# Fitting a minibinder to a BON domain-containing protein

A tryptophan sits on a helix of our target, a BON domain-containing protein from the Terrabacteria group, with two aspartates and an arginine close by. Our binder is a helical protein of 79 residues. Every structure and outcome below is computed, and none has been measured.

Target sequence: MPYYWTPYPYPHYYWASYGPYVHRITHSDAEIYDEIKNRMLYDPWVDSNLVNVTVHNGVATLTGTVPSLMEKRAAGDDAWDTPGVVDVHNELVVAP

Starting binder: SLSSSEKERARRDASRIIREKIRRFKRDPSEETIREAMREIDDFLDRYPNDKEIYMLEREMRREAFKNGMMDVIEDLMR

Here is the predicted structure of the unmutated complex.
């Protein structure tokens, strides 16, 4: 059982929302994955069925084959726009 | 390698021009400014396809075009 000691008596609760210093809320890889797929689902430039997404430690990797450069770019944007994403490895292949 | 040094110089030159076009677009949106910025981006990414810095500038230009109802210009350029 881990011990977490901080100078504040309420480390997890107050650390996240204490005073004017608000820490960035972290997102799990599963939450990041879901939001990326949701953005792609509603993006008219992206056929989300063509794009495989994996997320590991906030790094999104996009794989698959898409028909245009515009679709590859739009999918990358959907990933980069997702809160919690640290990096995007866009490995989509364009094959018209 | 020589291509690494060439790439850094090319990126610096392209980035300067693209950032100026984006700043101009934010002050005074026009389709011509989009085409100018995208030309510089495309010239660089044709030579260096996976450059993340120039991709981020392309994304910023595309986002600004979207905010101003000019995505048709982007779509035409990226066919």
């Amino acid at each position: 059982m881990p011990y977490y000691w901080t100078p504040y008596p309420y480390p997890h609760y107050y650390w996240a929302s204490y005073g004017p210093y608000v820490h960035r809320i972290t997102h799990s890889d599963a939450e990041i994955y879901d939001e990326i797929k949701n953005r792609m689902l509603y993006d008219p430039w992206v056929d989300s069925n063509l794009v495989n997404v994996t997320v590991h430690n906030g790094v999104a990797t996009l794989t698959g084959t898409v028909p245009s450069l515009m679709e590859k770019r739009a999918a990358g944007d959907d990933a980069w726009d997702t809160p919690g994403v640290v990096d995007v490895h866009n490995e989509l292949v364009v094959a018209p | 390698s020589l291509s690494s040094s060439e790439k850094e110089r090319a990126r610096r030159d392209a980035s300067r021009i693209i950032r100026e076009k984006i700043r101009r677009f934010k002050r005074d949106p026009s389709e011509e400014t989009i085409r100018e910025a995208m030309r510089e981006i495309d010239d660089f990414l044709d030579r260096y396809p996976n450059d993340k810095e120039i991709y981020m500038l392309e994304r910023e230009m595309r986002r600004e075009a979207f905010k101003n109802g000019m995505m048709d210009v982007i779509e035409d350029l990226m066919r």

In the starting model, the binder's third helix supplies most of the contacts. Binder K52, Y55 and M56 gather around target W80, binder R59 and R62 pair with target D81 and D77, and binder E58 pairs with target R73. Further along, binder E75 meets target W45, and binder M78 rests against target L69, M70 and R73.

Each round mutates the parent, meaning the best binder so far, and is judged against it.

## Round 1: R59K

What does R59K do to target engagement? It is predicted to weaken it greatly.

Binder R59, on the third helix, lies against target D77 and forms a salt bridge with target D81. Lysine keeps the positive charge, yet the variant has no reliable docked arrangement. Arginine's broad tip offers more hydrogen-bonding options, which may matter with these particular neighbours.

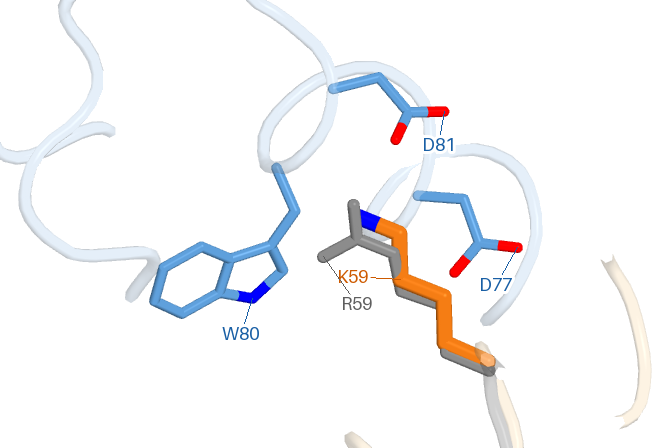
R59K is laid onto the parent's pose near target D77, W80 and D81, with the old side chain gray, the new one orange and target residues blue. Dashes in these pictures mark polar contacts in a single prediction; the text counts only contacts that most of the models share.

## Round 2: R59S

What would you expect from R59S? Expect much weaker binding.

Serine is short and neutral, so it can hardly replace arginine's salt bridge to target D81 or its contact with target D77. No convincing complex emerges, plausibly because both reach and charge are gone.

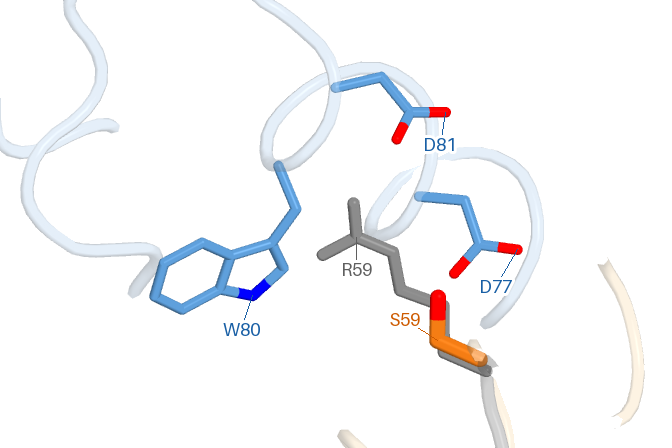
R59S is overlaid on the parent's pose beside target D77, W80 and D81.

## Round 3: L45D

Would you regret ordering L45D? Probably, as predicted binding gets far worse.

Binder L45, on the second helix, only grazes target R73. An aspartate might seem a natural partner for that arginine, but the variant fails to dock convincingly. So faint a contact does not explain the result; perhaps the leucine supports the binder's own fold.

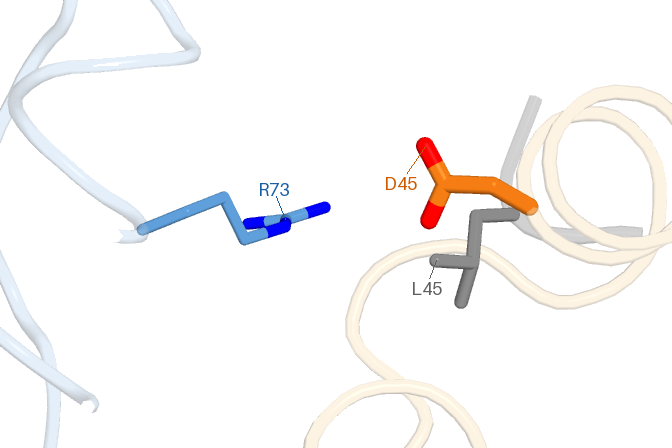
L45D appears on the parent's pose with target R73.

## Round 4: S15I+M56E

Is S15I+M56E enhancing, neutral or detrimental? Strongly detrimental, by prediction.

Binder S15, on the first helix, has no lasting contact with the target, while M56, on the third, leans on target W80. With both changed, the binder's placement becomes uncertain. Glutamate seems a poor substitute for methionine against an aromatic ring, but this pair cannot tell us which mutation does the harm.

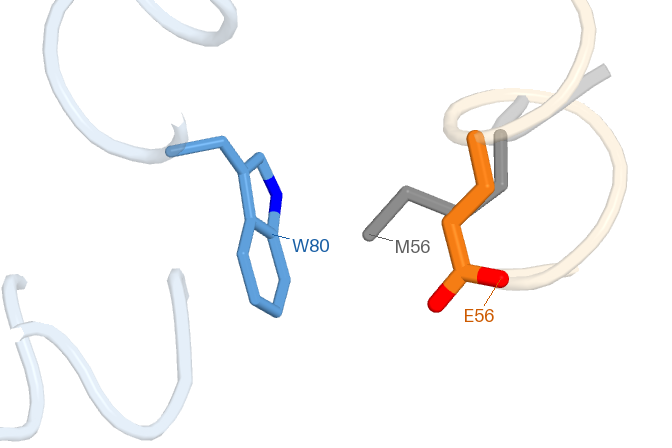
M56E is set on the parent's pose next to target W80.

## Round 5: K52D+I74L

Should K52D+I74L keep, gain or lose binding? It is predicted to lose a great deal.

Binder K52, on the third helix, lies against target W80 and forms a salt bridge with target D87. Binder I74, on the fourth, just brushes target M70. The variant yields no trustworthy pose. Shortening the lysine and reversing its charge is the more drastic change, though the two mutations are not separated here.

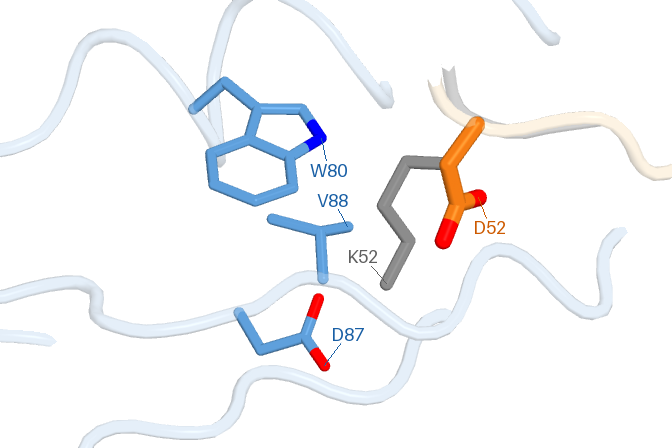
K52D is superimposed on the parent's pose with target W80, D87 and V88.

## Round 6: R59M

How does R59M affect engagement? The computed engagement is far weaker.

Methionine retains much of arginine's length and could in principle rest against target D77, but it cannot form a salt bridge with target D81. No dependable complex results, suggesting that length alone is insufficient at binder position 59.

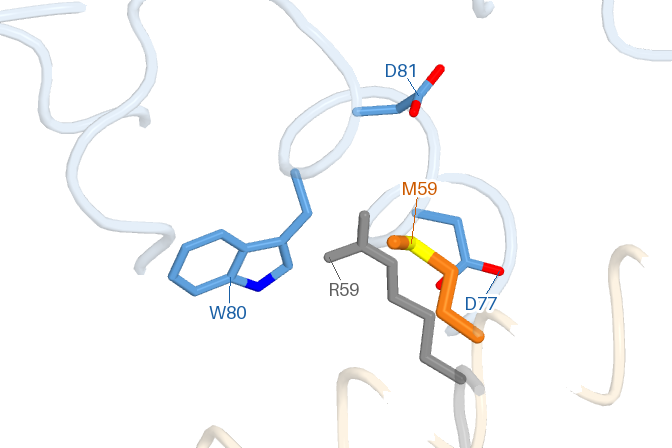
R59M is shown with target D77, W80 and D81.

## Round 7: R62L

What should happen with R62L? Expect a large drop in binding.

Binder R62, on the third helix, forms a salt bridge with target D77 but also sits near the like charge of target R73. Leucine removes both the attraction and the repulsion, and the docking becomes unreliable. The salt bridge is apparently worth more than the repulsion costs.

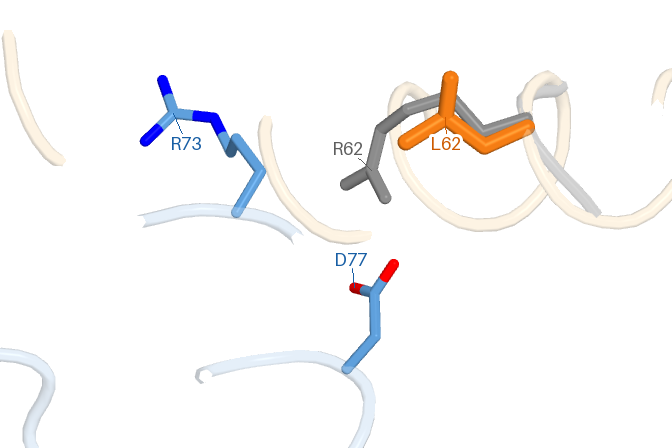
R62L is placed on the parent's pose by target R73 and D77.

## Round 8: R62N+E75L

Is R62N+E75L an order you would regret? Probably, since modelled binding is far poorer.

Asparagine at binder position 62 is polar but cannot keep the salt bridge to target D77. Binder E75, on the fourth helix, trades its charge for a hydrophobic side chain where it touched target W45. No clear pose survives. Losing R62 could suffice, as round 7 suggests, so we learn little about E75L itself.

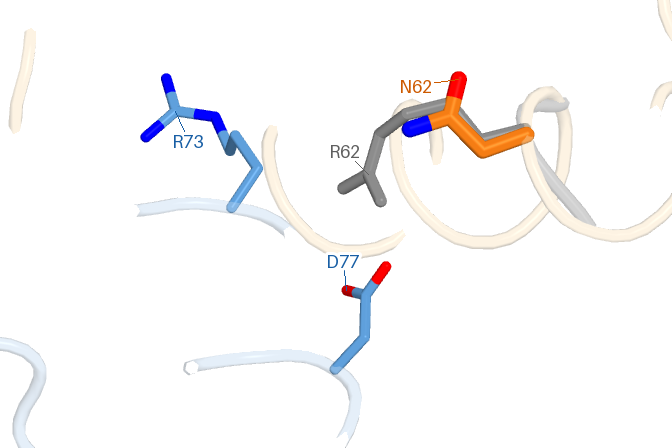
R62N is laid over the parent's pose near target R73 and D77.

## Round 9: R63A

How would you classify R63A: enhancing, neutral or detrimental? Enhancing, in the prediction, and this variant becomes the parent.

Neither arginine nor alanine at binder position 63, on the third helix, holds a consistent target contact, and binder E75 actually loosens against target W45. The contacts do not explain the gain. Alanine may favor the helix or ease the crowding of positive charge beside binder R59 and R62.

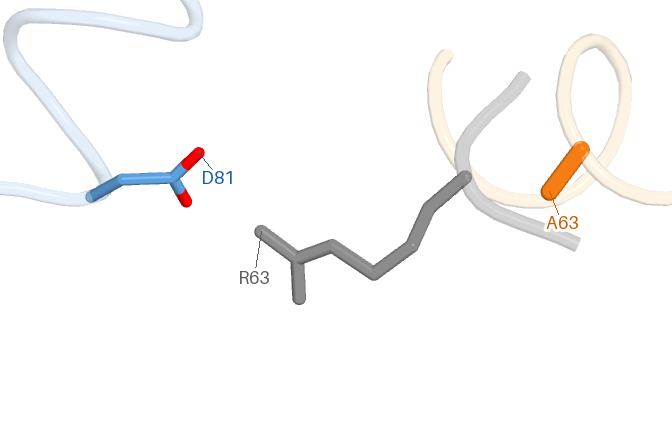
R63A is shown with target D81.

## Round 10: L45R+N50Y

Does L45R+N50Y stand to keep, gain or lose binding? A heavy loss is predicted.

Binder N50, in a loop, touches target H89 and hydrogen-bonds to the backbone of target N90, on a strand. Binder L45 still only grazes target R73. The variant has no credible pose. Tyrosine may be too bulky for the strand contact, and the new arginine may repel target R73 or disturb the fold; either could be responsible.

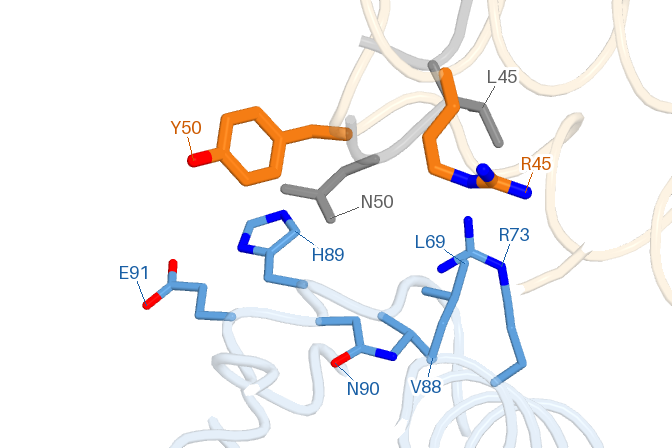
L45R+N50Y is overlaid on the parent's pose with target L69, R73, V88, H89, N90 and E91.

## Round 11: E75K

What is the consequence of E75K for engagement? It is predicted to be weaker.

In this parent, binder E75 makes only glancing contact with target W45. Lysine lies more fully against the ring, but the binder also shifts on the target. The added contact does not account for the loss, a reminder that one closer fit need not improve the whole complex.

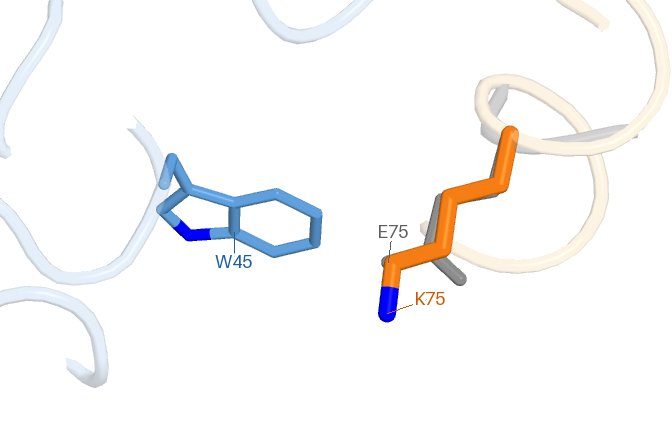
E75K is shown near target W45, with the old binder laid onto the new pose.

## Round 12: M56I

What would you expect of M56I? Expect weaker binding.

Binder M56 rests against target W80, whereas isoleucine makes no sustained target contact. Both are hydrophobic, but the shorter, branched side chain probably lacks the reach. Binder R62 also moves out of range of target R73, and that relief from like charge evidently does not compensate.

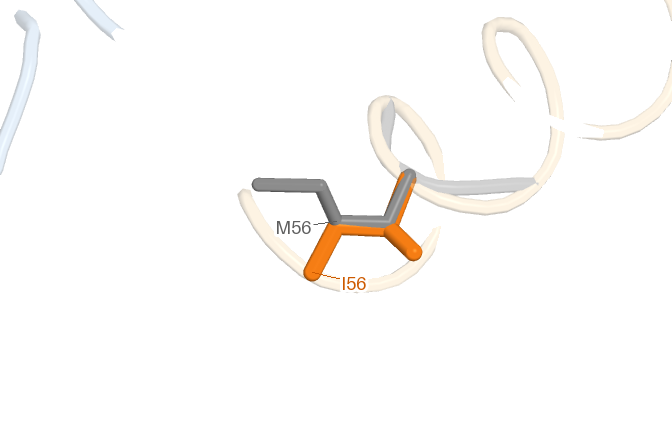
M56I is shown with the old binder laid onto the new pose, and no target residue is close enough to be drawn.

## Round 13: E75R

Would ordering E75R bring regret? Probably, because computed binding falls sharply.

Arginine can stack on tryptophan, but replacing binder E75's light contact with target W45 this way leaves no well-defined complex. Together with round 11, this suggests that a long, positive side chain suits the spot poorly.

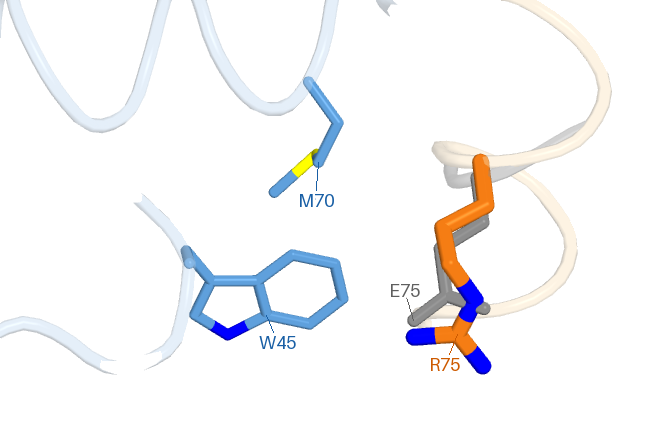
E75R is set on the parent's pose beside target W45 and M70.

## Round 14: Y55L+R59K

Is Y55L+R59K enhancing, neutral or detrimental to affinity? It is predicted to be enhancing, and both mutations join R63A in the parent.

Binder Y55, on the third helix, lies against target R73 and W80 and hydrogen-bonds to the backbone of target R73 and D77 and to the D77 side chain. Leucine keeps only the packing against R73. Binder K59 retains the contact with target D77 and the salt bridge to D81, but drops the bridge that R59 makes to D77 in the parent.

The binder also repositions. Its M71 and E75 settle against target W45, its M56 leaves target W80, and its R62 draws away from target R73. The smaller leucine may permit a seating in which lysine works, although R59K alone fared badly in round 1. That round used a different parent, and Y55L is never tried alone, so the credit belongs to the pair.

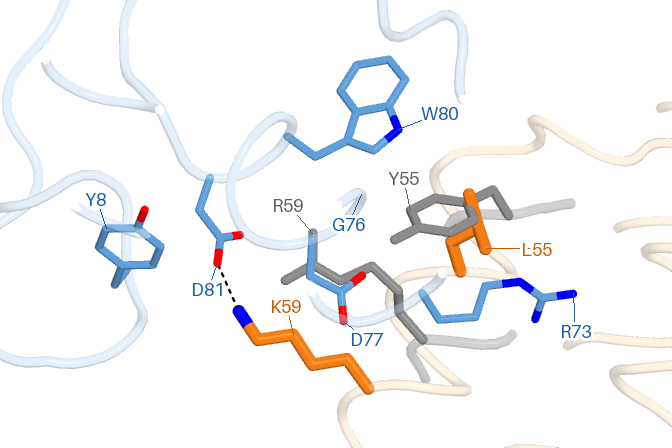
Y55L+R59K is shown with target Y8, R73, G76, D77, W80 and D81.

## Round 15: E75D

Is E75D likely to keep, gain or lose binding? The prediction is a large loss.

Binder E75 now contacts both target W45 and M70. Aspartate keeps the charge but is a carbon shorter, and the variant cannot be placed reliably. Glutamate's hydrocarbon stretch may be what serves these hydrophobic neighbours.

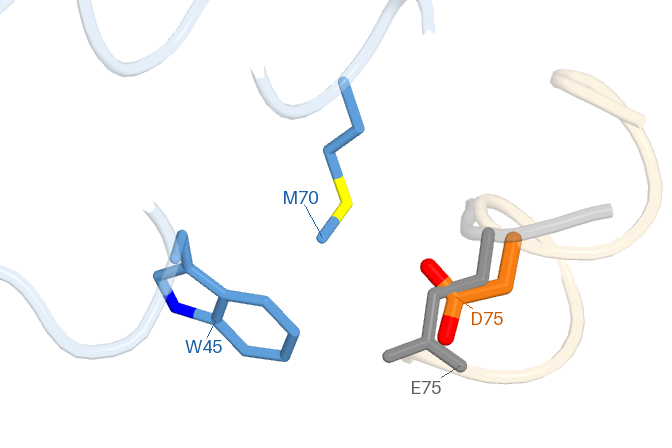
E75D is superimposed on the parent's pose with target W45 and M70.

## Round 16: E75L

What follows from E75L for engagement? It is predicted to be stronger, and the mutation is carried into the parent.

Leucine at binder position 75 keeps the contacts with target W45 and M70, probably suiting them better because it brings no charge. Elsewhere, binder N50 regains its hydrogen bond to the backbone of target N90, and binder R62 comes to rest against target M70. Unlike round 8, this tests E75L alone, on a parent that retains R62.

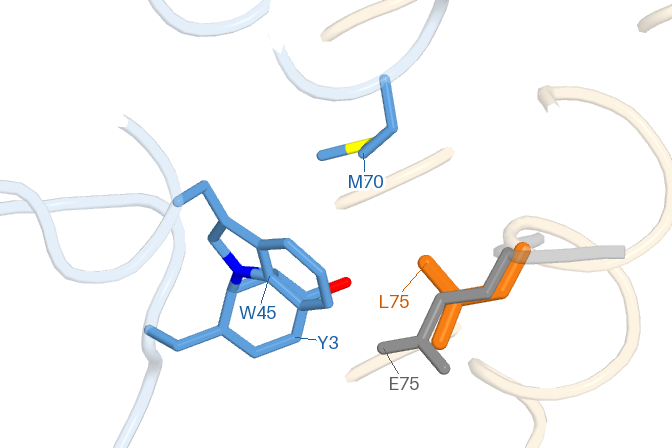
E75L is shown with target Y3, W45 and M70.

## Round 17: K52D

What would you expect from K52D? Expect far weaker binding.

In this parent, binder K52 lies against target W80 without its earlier salt bridge to target D87. With aspartate, no stable placement is found. The lysine's long chain and positive tip probably suit the tryptophan ring, which fits round 5 as well.

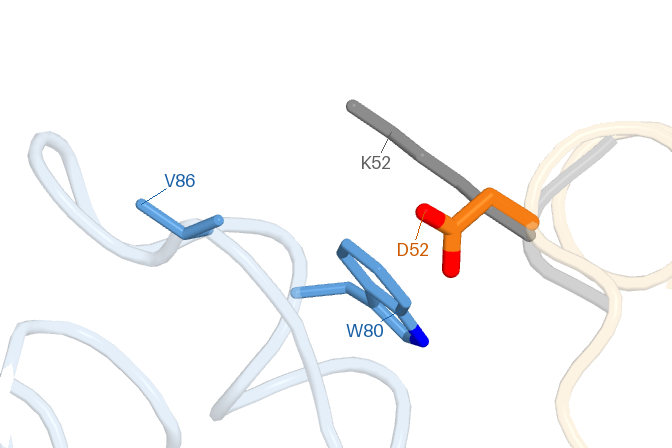
K52D appears on the parent's pose near target W80 and V86.

## What this target wants

The best design comes from round 16 and carries Y55L+R59K+R63A+E75L. Its predicted binding is far better than the start's, and its interface is modelled with confidence.

Final binder: SLSSSEKERARRDASRIIREKIRRFKRDPSEETIREAMREIDDFLDRYPNDKEILMLEKEMRAEAFKNGMMDVILDLMR

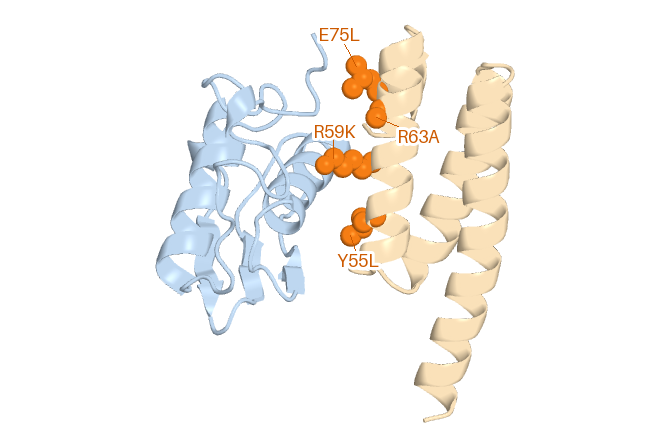
The final complex has the target in pale blue, the binder in pale orange and the side chains that differ from the start as orange spheres.

Along the target's charged helix, the predictions favor long, complementary side chains. Binder K52 rests on target W80, binder K59 pairs with target D81, and binder R62 pairs with target D77. Binder L55 and E58 meet target R73, the glutamate through a salt bridge. K59 is favored only in the company of L55 and A63, the latter having no steady target contact.

At the patch formed by target W45, L69 and M70, the predictions favor hydrophobic side chains, supplied by binder M71, L75 and M78. Hydrogen bonds secure the edges: binder N50 reaches the backbone of target N90, and the backbones of binder M78 and R79 pair with those of target M70 and L69, respectively.

The predictions argue against neutral replacements at binder positions 59 and 62, aspartate at 52, and lysine, arginine or aspartate at 75. They also favor keeping binder L45 and M56, although neither is a main contact in the final model.